The target is a thioredoxin family protein from Archaea.

Target sequence: MTKPKVTVFTMPQCPKCPAAKELVKQVGESLDIDIEEVDIKEDMVKGLQFGVASTPSVAVNEKLISRGEVPDREELIAQIKRAIG

Starting antibody Fv, with heavy (HC) and light (LC) chains each numbered sequentially: VH: EVQLVESGGGLVKPGGSLKLSCAASGFNFSESAMSWVRQSPEKRLEWVATIWIAFNIEYYPDSVKGRFTISRDNAKNTLYLQMSSLRSDDTAIYYCTRLEKLLSGLTYWGQGTILTVSS VL: DIVVTQSPKFMSTSAGDRVSITCKARQDVGNNVNWYQQKPGQSPKLLIYRAKTRDTGVPDRFTGSGSGTDFTLTISSVQSEDVADYFCQQLGKELLTFGAGTKLELK

Predicted structure:
Amino acid sequence: MTKPKVTVFTMPQCPKCPAAKELVKQVGESLDIDIEEVDIKEDMVKGLQFGVASTPSVAVNEKLISRGEVPDREELIAQIKRAIG
Amino acid sequence: EVQLVESGGGLVKPGGSLKLSCAASGFNFSESAMSWVRQSPEKRLEWVATIWIAFNIEYYPDSVKGRFTISRDNAKNTLYLQMSSLRSDDTAIYYCTRLEKLLSGLTYWGQGTILTVSS
Amino acid sequence: DIVVTQSPKFMSTSAGDRVSITCKARQDVGNNVNWYQQKPGQSPKLLIYRAKTRDTGVPDRFTGSGSGTDFTLTISSVQSEDVADYFCQQLGKELLTFGAGTKLELK
């Protein structure tokens, strides 16, 4: 059983990105997850592979669950729980 | 049908400049990642630039950084490569290609345009 | 820059033979390796992406394998139309690097 990975996609000059990172950090304090932050200017390939088209974007494992906005806290938690298997 | 047509190649002296064009059709250009890849006379492939158009982020290897600039005109669905300070080892066929985000591969290639840098 | 080493440089074989081309990255690239075929007079064509997945229309005889640093393209029964140059490509975070190529000929 592999614990879920939550990835936050950011870029420079992204006003909402700090809030998305903070939300994911807060959720990680109560759920056992791996957190990765990806700046798409520094890692184009991962951004493309996940289908990122706006920032911030948030993925659980390999599925984008939020695109261009800070995700809803309850939906993020629900997606993480679905990934625990 | 995806089509990529390069143009603007030619013969240039060392130190010169040239701008390549690539007319694109059949896909959503403004949301694409587009690349230039060159092939030397020895058949070696070398990536030279990518632009992630939606974010206006440009990527270059050290070999061309500072000398080449990738750009585009979204209204014309056209990709460009501005080249300056050209050297004999820039001689190559230059391909326009689309970096397909879901496949992470160069799935569509033009036929290429030839740049020769020679005295 | 990440260097990708491809071997062999040249391969002469008979129709129906099984052949393998290897690609070695100096760093762990996960499954971020692609394979391209370039037939004489043509532009390169994507064969395999993400190490193992055939692009649309690529015959079953082409198989990609490997992960991390060591990758292989195998042609299980070489056909005359497979005469071409083959290139691996590694995708770094922001860089794309090609192997030096392998020329496949039939005897």

All structures here are computed, so every effect on binding is a prediction rather than a measurement.

## Round 1: LC 93

LC K93->H weakens predicted binding to the target. In CDR-L3, the lysine lies against target D43 while its backbone hydrogen-bonds to the backbones of target M44 and V45. Histidine keeps no stable contact. A flexible, positive side chain may suit this acidic neighborhood better than a mostly neutral ring. The starting design remains the parent sequence, the best so far.

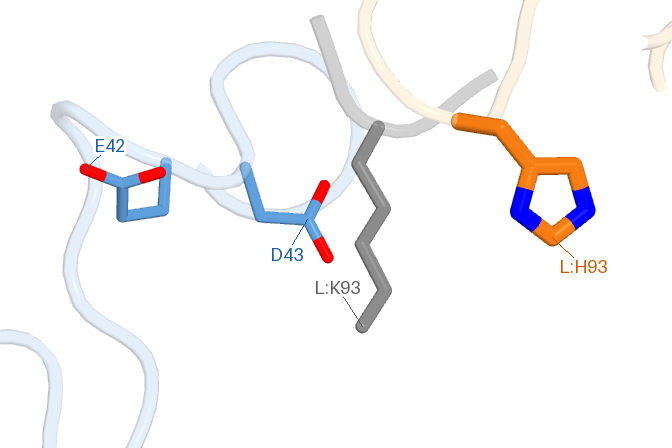
LC K93->H near target E42 and D43, with the old side chain gray, the new one orange and target residues blue. Here and below, any dashes link polar atoms that lie close in one sampled model; the description keeps to bonds found in a majority of the models.

## Round 2: HC 55

HC F55->G: a far worse predicted binder. This CDR-H2 phenylalanine covers target loop residues M11, I40, A53, S54 and T55, and glycine leaves them bare of its ring. HC W52 gains hydrogen bonds to the target backbone at V52 and A53, but these apparently cannot replace the buried nonpolar surface. The swap is discarded.

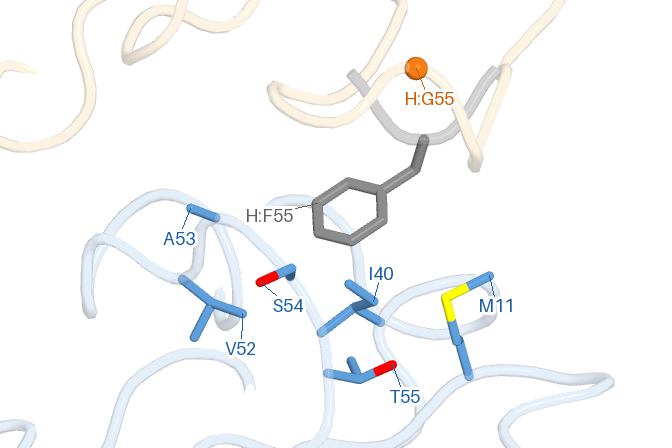
HC F55->G beside target M11, I40 and V52 through T55.

## Round 3: HC 50 and 59

Together, HC T50->I and HC Y59->P render the modeled binder far less sticky toward the target. Both original CDR-H2 residues touch target M44, and the tyrosine also meets target K41 and hydrogen-bonds to the I40 backbone. The variant cannot be placed reliably, so its contacts are unknown. Proline lacks the hydroxyl and may distort the strand, but either swap could be responsible. Neither is kept.

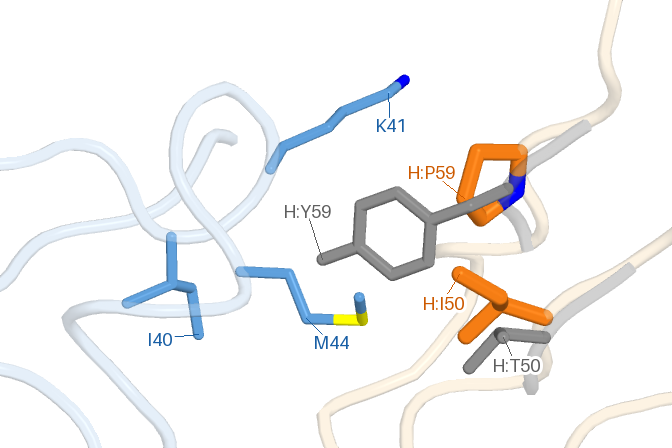
HC T50->I and HC Y59->P, superimposed on the parent's pose, near target I40, K41 and M44.

## Round 4: HC 99 and 102

Following HC L99->Y and HC L102->Y, the modeled complex shows impaired binding. Within CDR-H3, position 99 keeps target L48 but loses M44, while position 102 goes from grazing target L48 to resting on F50 and G51. HC K101 also leaves target L48, and HC S104 loses its hydrogen bond to target Q49. The losses seem to outweigh the gain, and the pair is dropped.

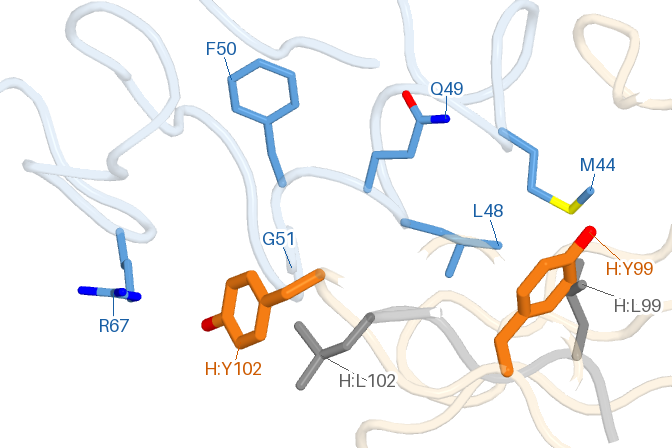
HC L99->Y and HC L102->Y with target M44, L48, Q49, F50 and G51.

## Round 5: LC 32

If we introduce LC N32->R, we can expect looser binding. The CDR-L1 asparagine hydrogen-bonds to target Q49, whereas arginine forms a salt bridge with target D43 and touches V45. Target Q49 also loses its bond to HC S104. The ion pair, costly to desolvate, probably repays too little. The parent sequence stands.

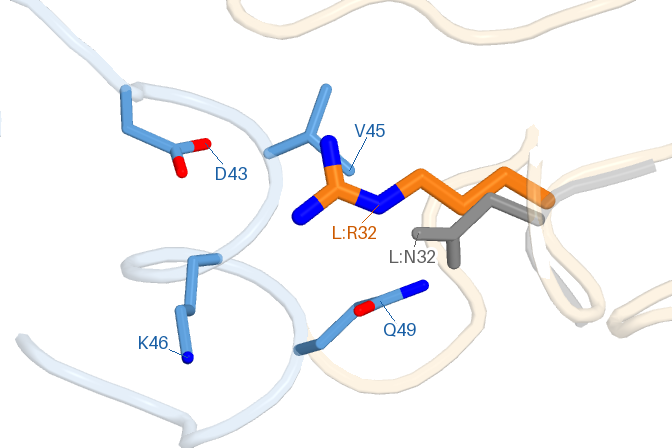
LC N32->R among target D43, V45, K46 and Q49.

## Round 6: LC 94

LC E94->S is predicted to favor complex formation. The CDR-L3 glutamate only skims target K41, E42 and M44, and serine stays similarly marginal beside E42 and M44. Elsewhere, HC F55 gains target V52. The local contacts explain little, though removing a negative charge near target E42 may relieve repulsion. This variant becomes the parent sequence.

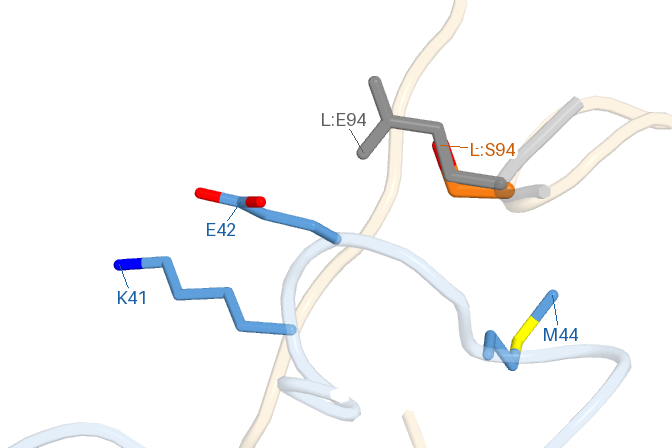
LC E94->S near target K41, E42 and M44.

## Round 7: HC 55 and LC 96

HC F55->Y with LC L96->N greatly weakens predicted binding. Tyrosine retains target M11 and S54 and hydrogen-bonds to the T55 backbone, but gives up I40, V52 and A53. Accommodating the hydroxyl may pull the ring from its nonpolar seat. In CDR-L3, asparagine loses the leucine's faint contact with target M44, which could also contribute. Both swaps are rejected.

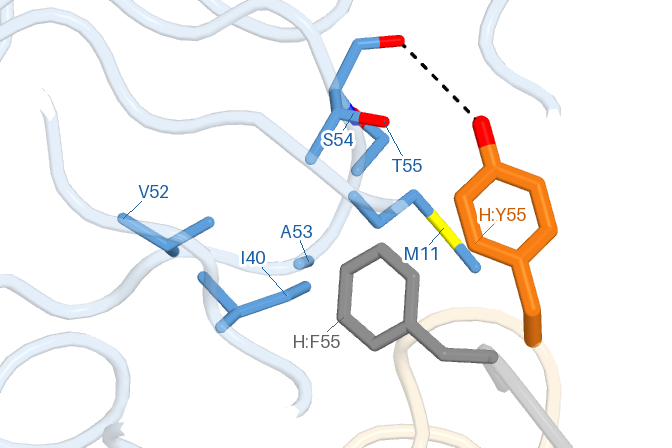
HC F55->Y beside target M11, I40 and V52 through T55.

## Round 8: HC 52 and 102

HC W52->V plus HC L102->T: a much poorer binder, by prediction. The CDR-H2 tryptophan spans target I40, M44, G47 and L48, while valine reaches only M44 and L48. Threonine trades the leucine's contact with target Q49 for a brush with L48. Losing the broad indole is a plausible cause, although the swaps are not separated. The parent sequence is unchanged.

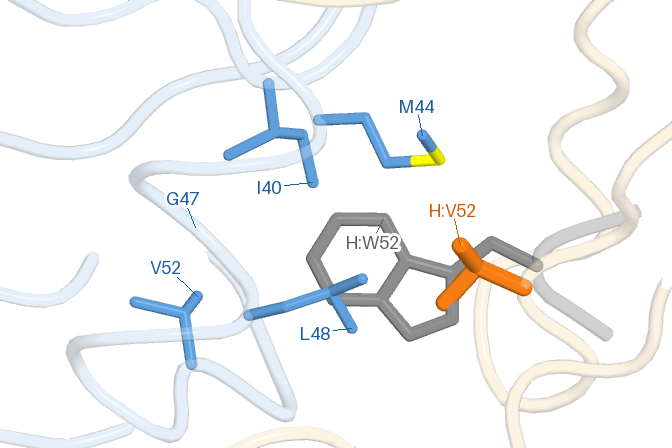
HC W52->V with target I40, M44, G47, L48 and V52.

## Round 9: HC 55 and LC 93

HC F55->G and LC K93->G make the modeled binder much less sticky toward the target. HC G55 again abandons the patch around target M11 and I40. LC G93 loses target D43 yet preserves the backbone bonds to M44 and V45, so these do not require lysine. Round 2 suggests that the missing phenyl ring could suffice to explain the decline. Neither swap survives.

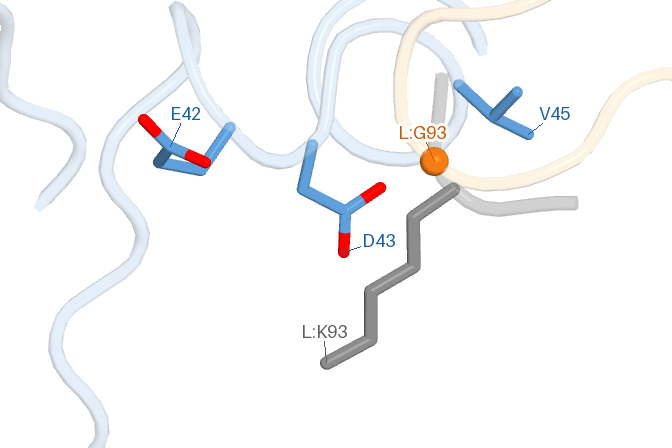
LC K93->G near target E42, D43 and V45.

## Round 10: HC 99 and LC 94

After HC L99->Y and LC S94->D, the complex shows severely impaired predicted binding. As in round 4, tyrosine loses target M44, HC K101 leaves target L48, and HC S104 loses its bond to target Q49. The repetition suggests that the bulkier ring disturbs CDR-H3. Aspartate, just within reach of target E42, may also restore repulsion. Both are set aside.

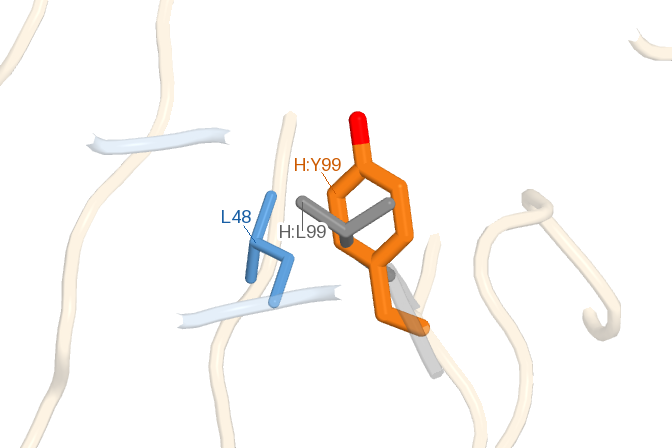
HC L99->Y beside target L48, with the old binder superimposed on the new pose.

## Round 11: HC 101

If we introduce HC K101->F, predicted binding stays about the same. Both side chains lean on target L48 from CDR-H3. Lysine's methylene groups apparently serve as well here as an aromatic ring, so added hydrophobicity brings no clear return. The parent sequence keeps lysine.

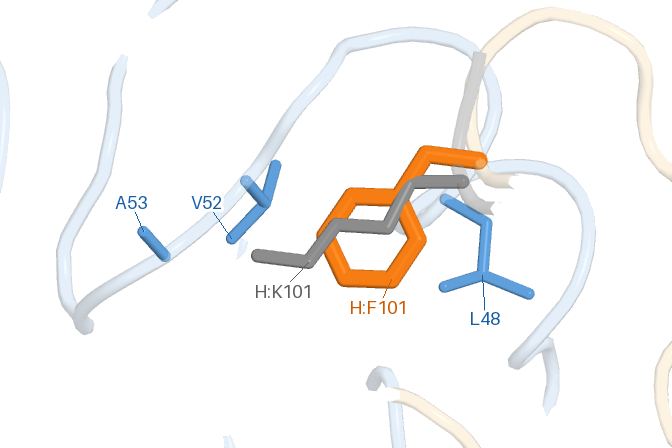
HC K101->F near target L48, V52 and A53.

## Round 12: HC 102

HC L102->Y is expected to favor complex formation. Leucine rests on target Q49 in the current parent sequence. Tyrosine instead lies against target F50 and G51, and its backbone hydrogen-bonds to that of target L48, although HC K101 loses L48. A flat ring plausibly suits the surface that a glycine leaves open. This points to HC L99->Y as the liability in round 4, though LC 94 differs between the backgrounds. The swap is carried forward.

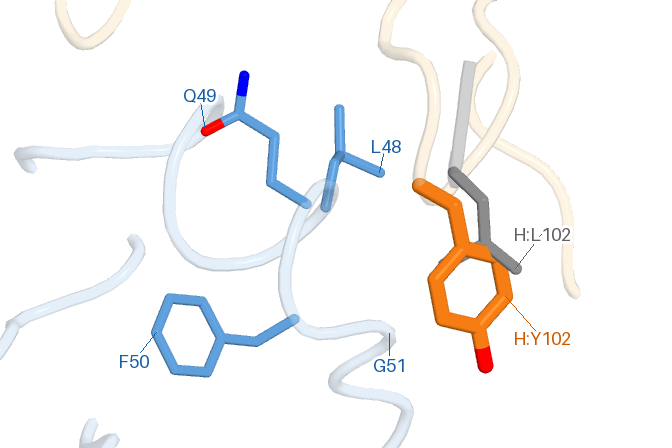
HC L102->Y with target L48, Q49, F50 and G51.

## Round 13: HC 57 and 104

HC I57->L with HC S104->V strengthens predicted binding. In CDR-H2, leucine preserves the isoleucine's contacts with target M11, I40 and K41. In CDR-H3, valine settles against target V45, L48 and Q49, which serine only grazes. Better nonpolar coverage of this helix is a reasonable explanation, but neither swap is tested alone. Both enter the parent sequence.

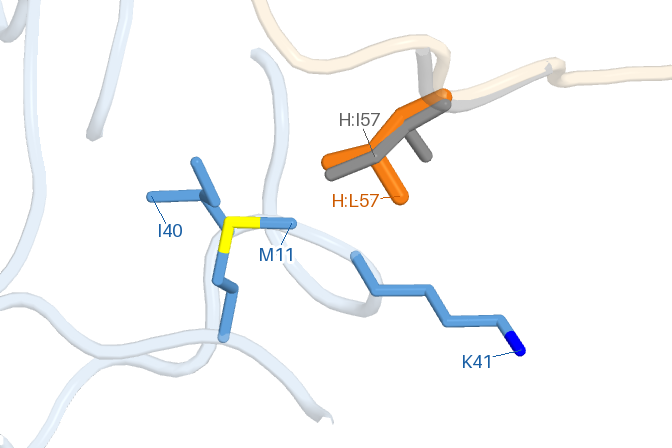
HC I57->L beside target M11, I40 and K41.

## Round 14: HC 52

HC W52->K: a worse predicted binder. Lysine retains target L48 but loses I40, M44 and G47. Nearby, HC F55 slips from target V52 and A53, and HC L57 from target M11. Despite new contacts elsewhere, a slender, charged chain seems unable to replace an indole that covers the helix and may brace its neighbors. Tryptophan stays.

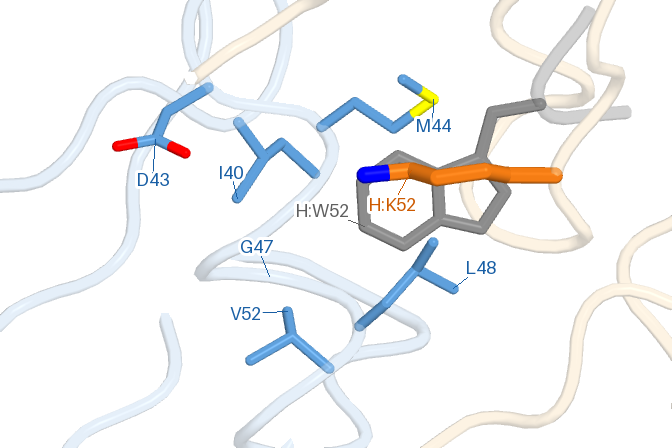
HC W52->K among target I40, M44, G47, L48 and V52.

## Round 15: HC 102 and 104

HC Y102->T and HC V104->L leave the modeled binder less sticky toward the target. Threonine forfeits the backbone bond to target L48 and the contacts with F50 and G51. Leucine holds target L48 and Q49 but, although larger than valine, loses V45. Poorer shape matching at either position could explain the result, and neither swap is retained.

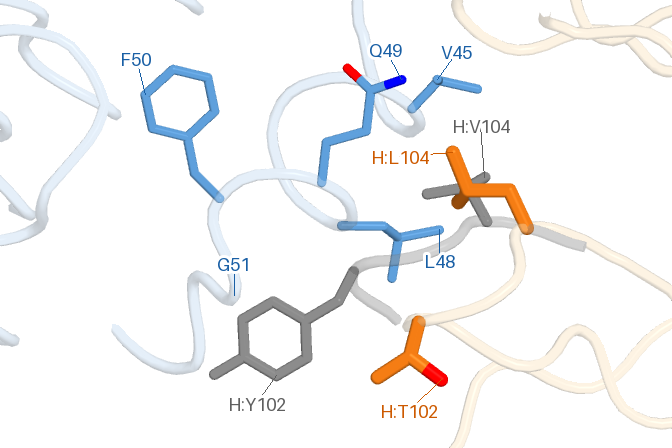
HC Y102->T and HC V104->L with target V45 and L48 through G51.

## The resulting design

The best design comes from round 13 and carries LC E94->S, HC L102->Y, HC I57->L and HC S104->V. Its interface is modeled with confidence, and its predicted binding is far better than that of the starting design.

Final sequence: VH: EVQLVESGGGLVKPGGSLKLSCAASGFNFSESAMSWVRQSPEKRLEWVATIWIAFNLEYYPDSVKGRFTISRDNAKNTLYLQMSSLRSDDTAIYYCTRLEKYLVGLTYWGQGTILTVSS VL: DIVVTQSPKFMSTSAGDRVSITCKARQDVGNNVNWYQQKPGQSPKLLIYRAKTRDTGVPDRFTGSGSGTDFTLTISSVQSEDVADYFCQQLGKSLLTFGAGTKLELK

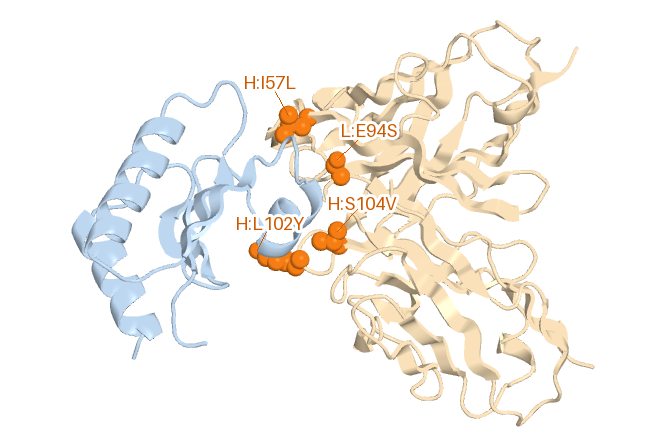
The whole final complex, with the target pale blue, the binder pale orange and side chains that differ from the start as orange spheres.

The predictions favor close nonpolar coverage of the target helix around M44 and L48 and of its flanking loops. Aromatic residues carry much of it: tryptophan at HC 52 across the helix, phenylalanine at HC 55 over target M11 and I40, and tyrosine at HC 102 against target F50 and G51. Aliphatic HC L57, L99 and V104 complete the surface, though the evidence for them comes from paired swaps.

Among polar features, the favored design keeps HC Y59 bonded to the target I40 backbone, LC N32 bonded to target Q49, and LC K93 beside target D43 with its backbone bonds intact. A small, neutral serine suits LC 94, while HC 101 accepts lysine or phenylalanine.

The predictions discourage removing the rings at HC 52 or 55, or placing histidine at LC 93, arginine at LC 32 or an acid at LC 94. With less certainty, they also argue against tyrosine at HC 55 or 99, proline at HC 59 and threonine at HC 102.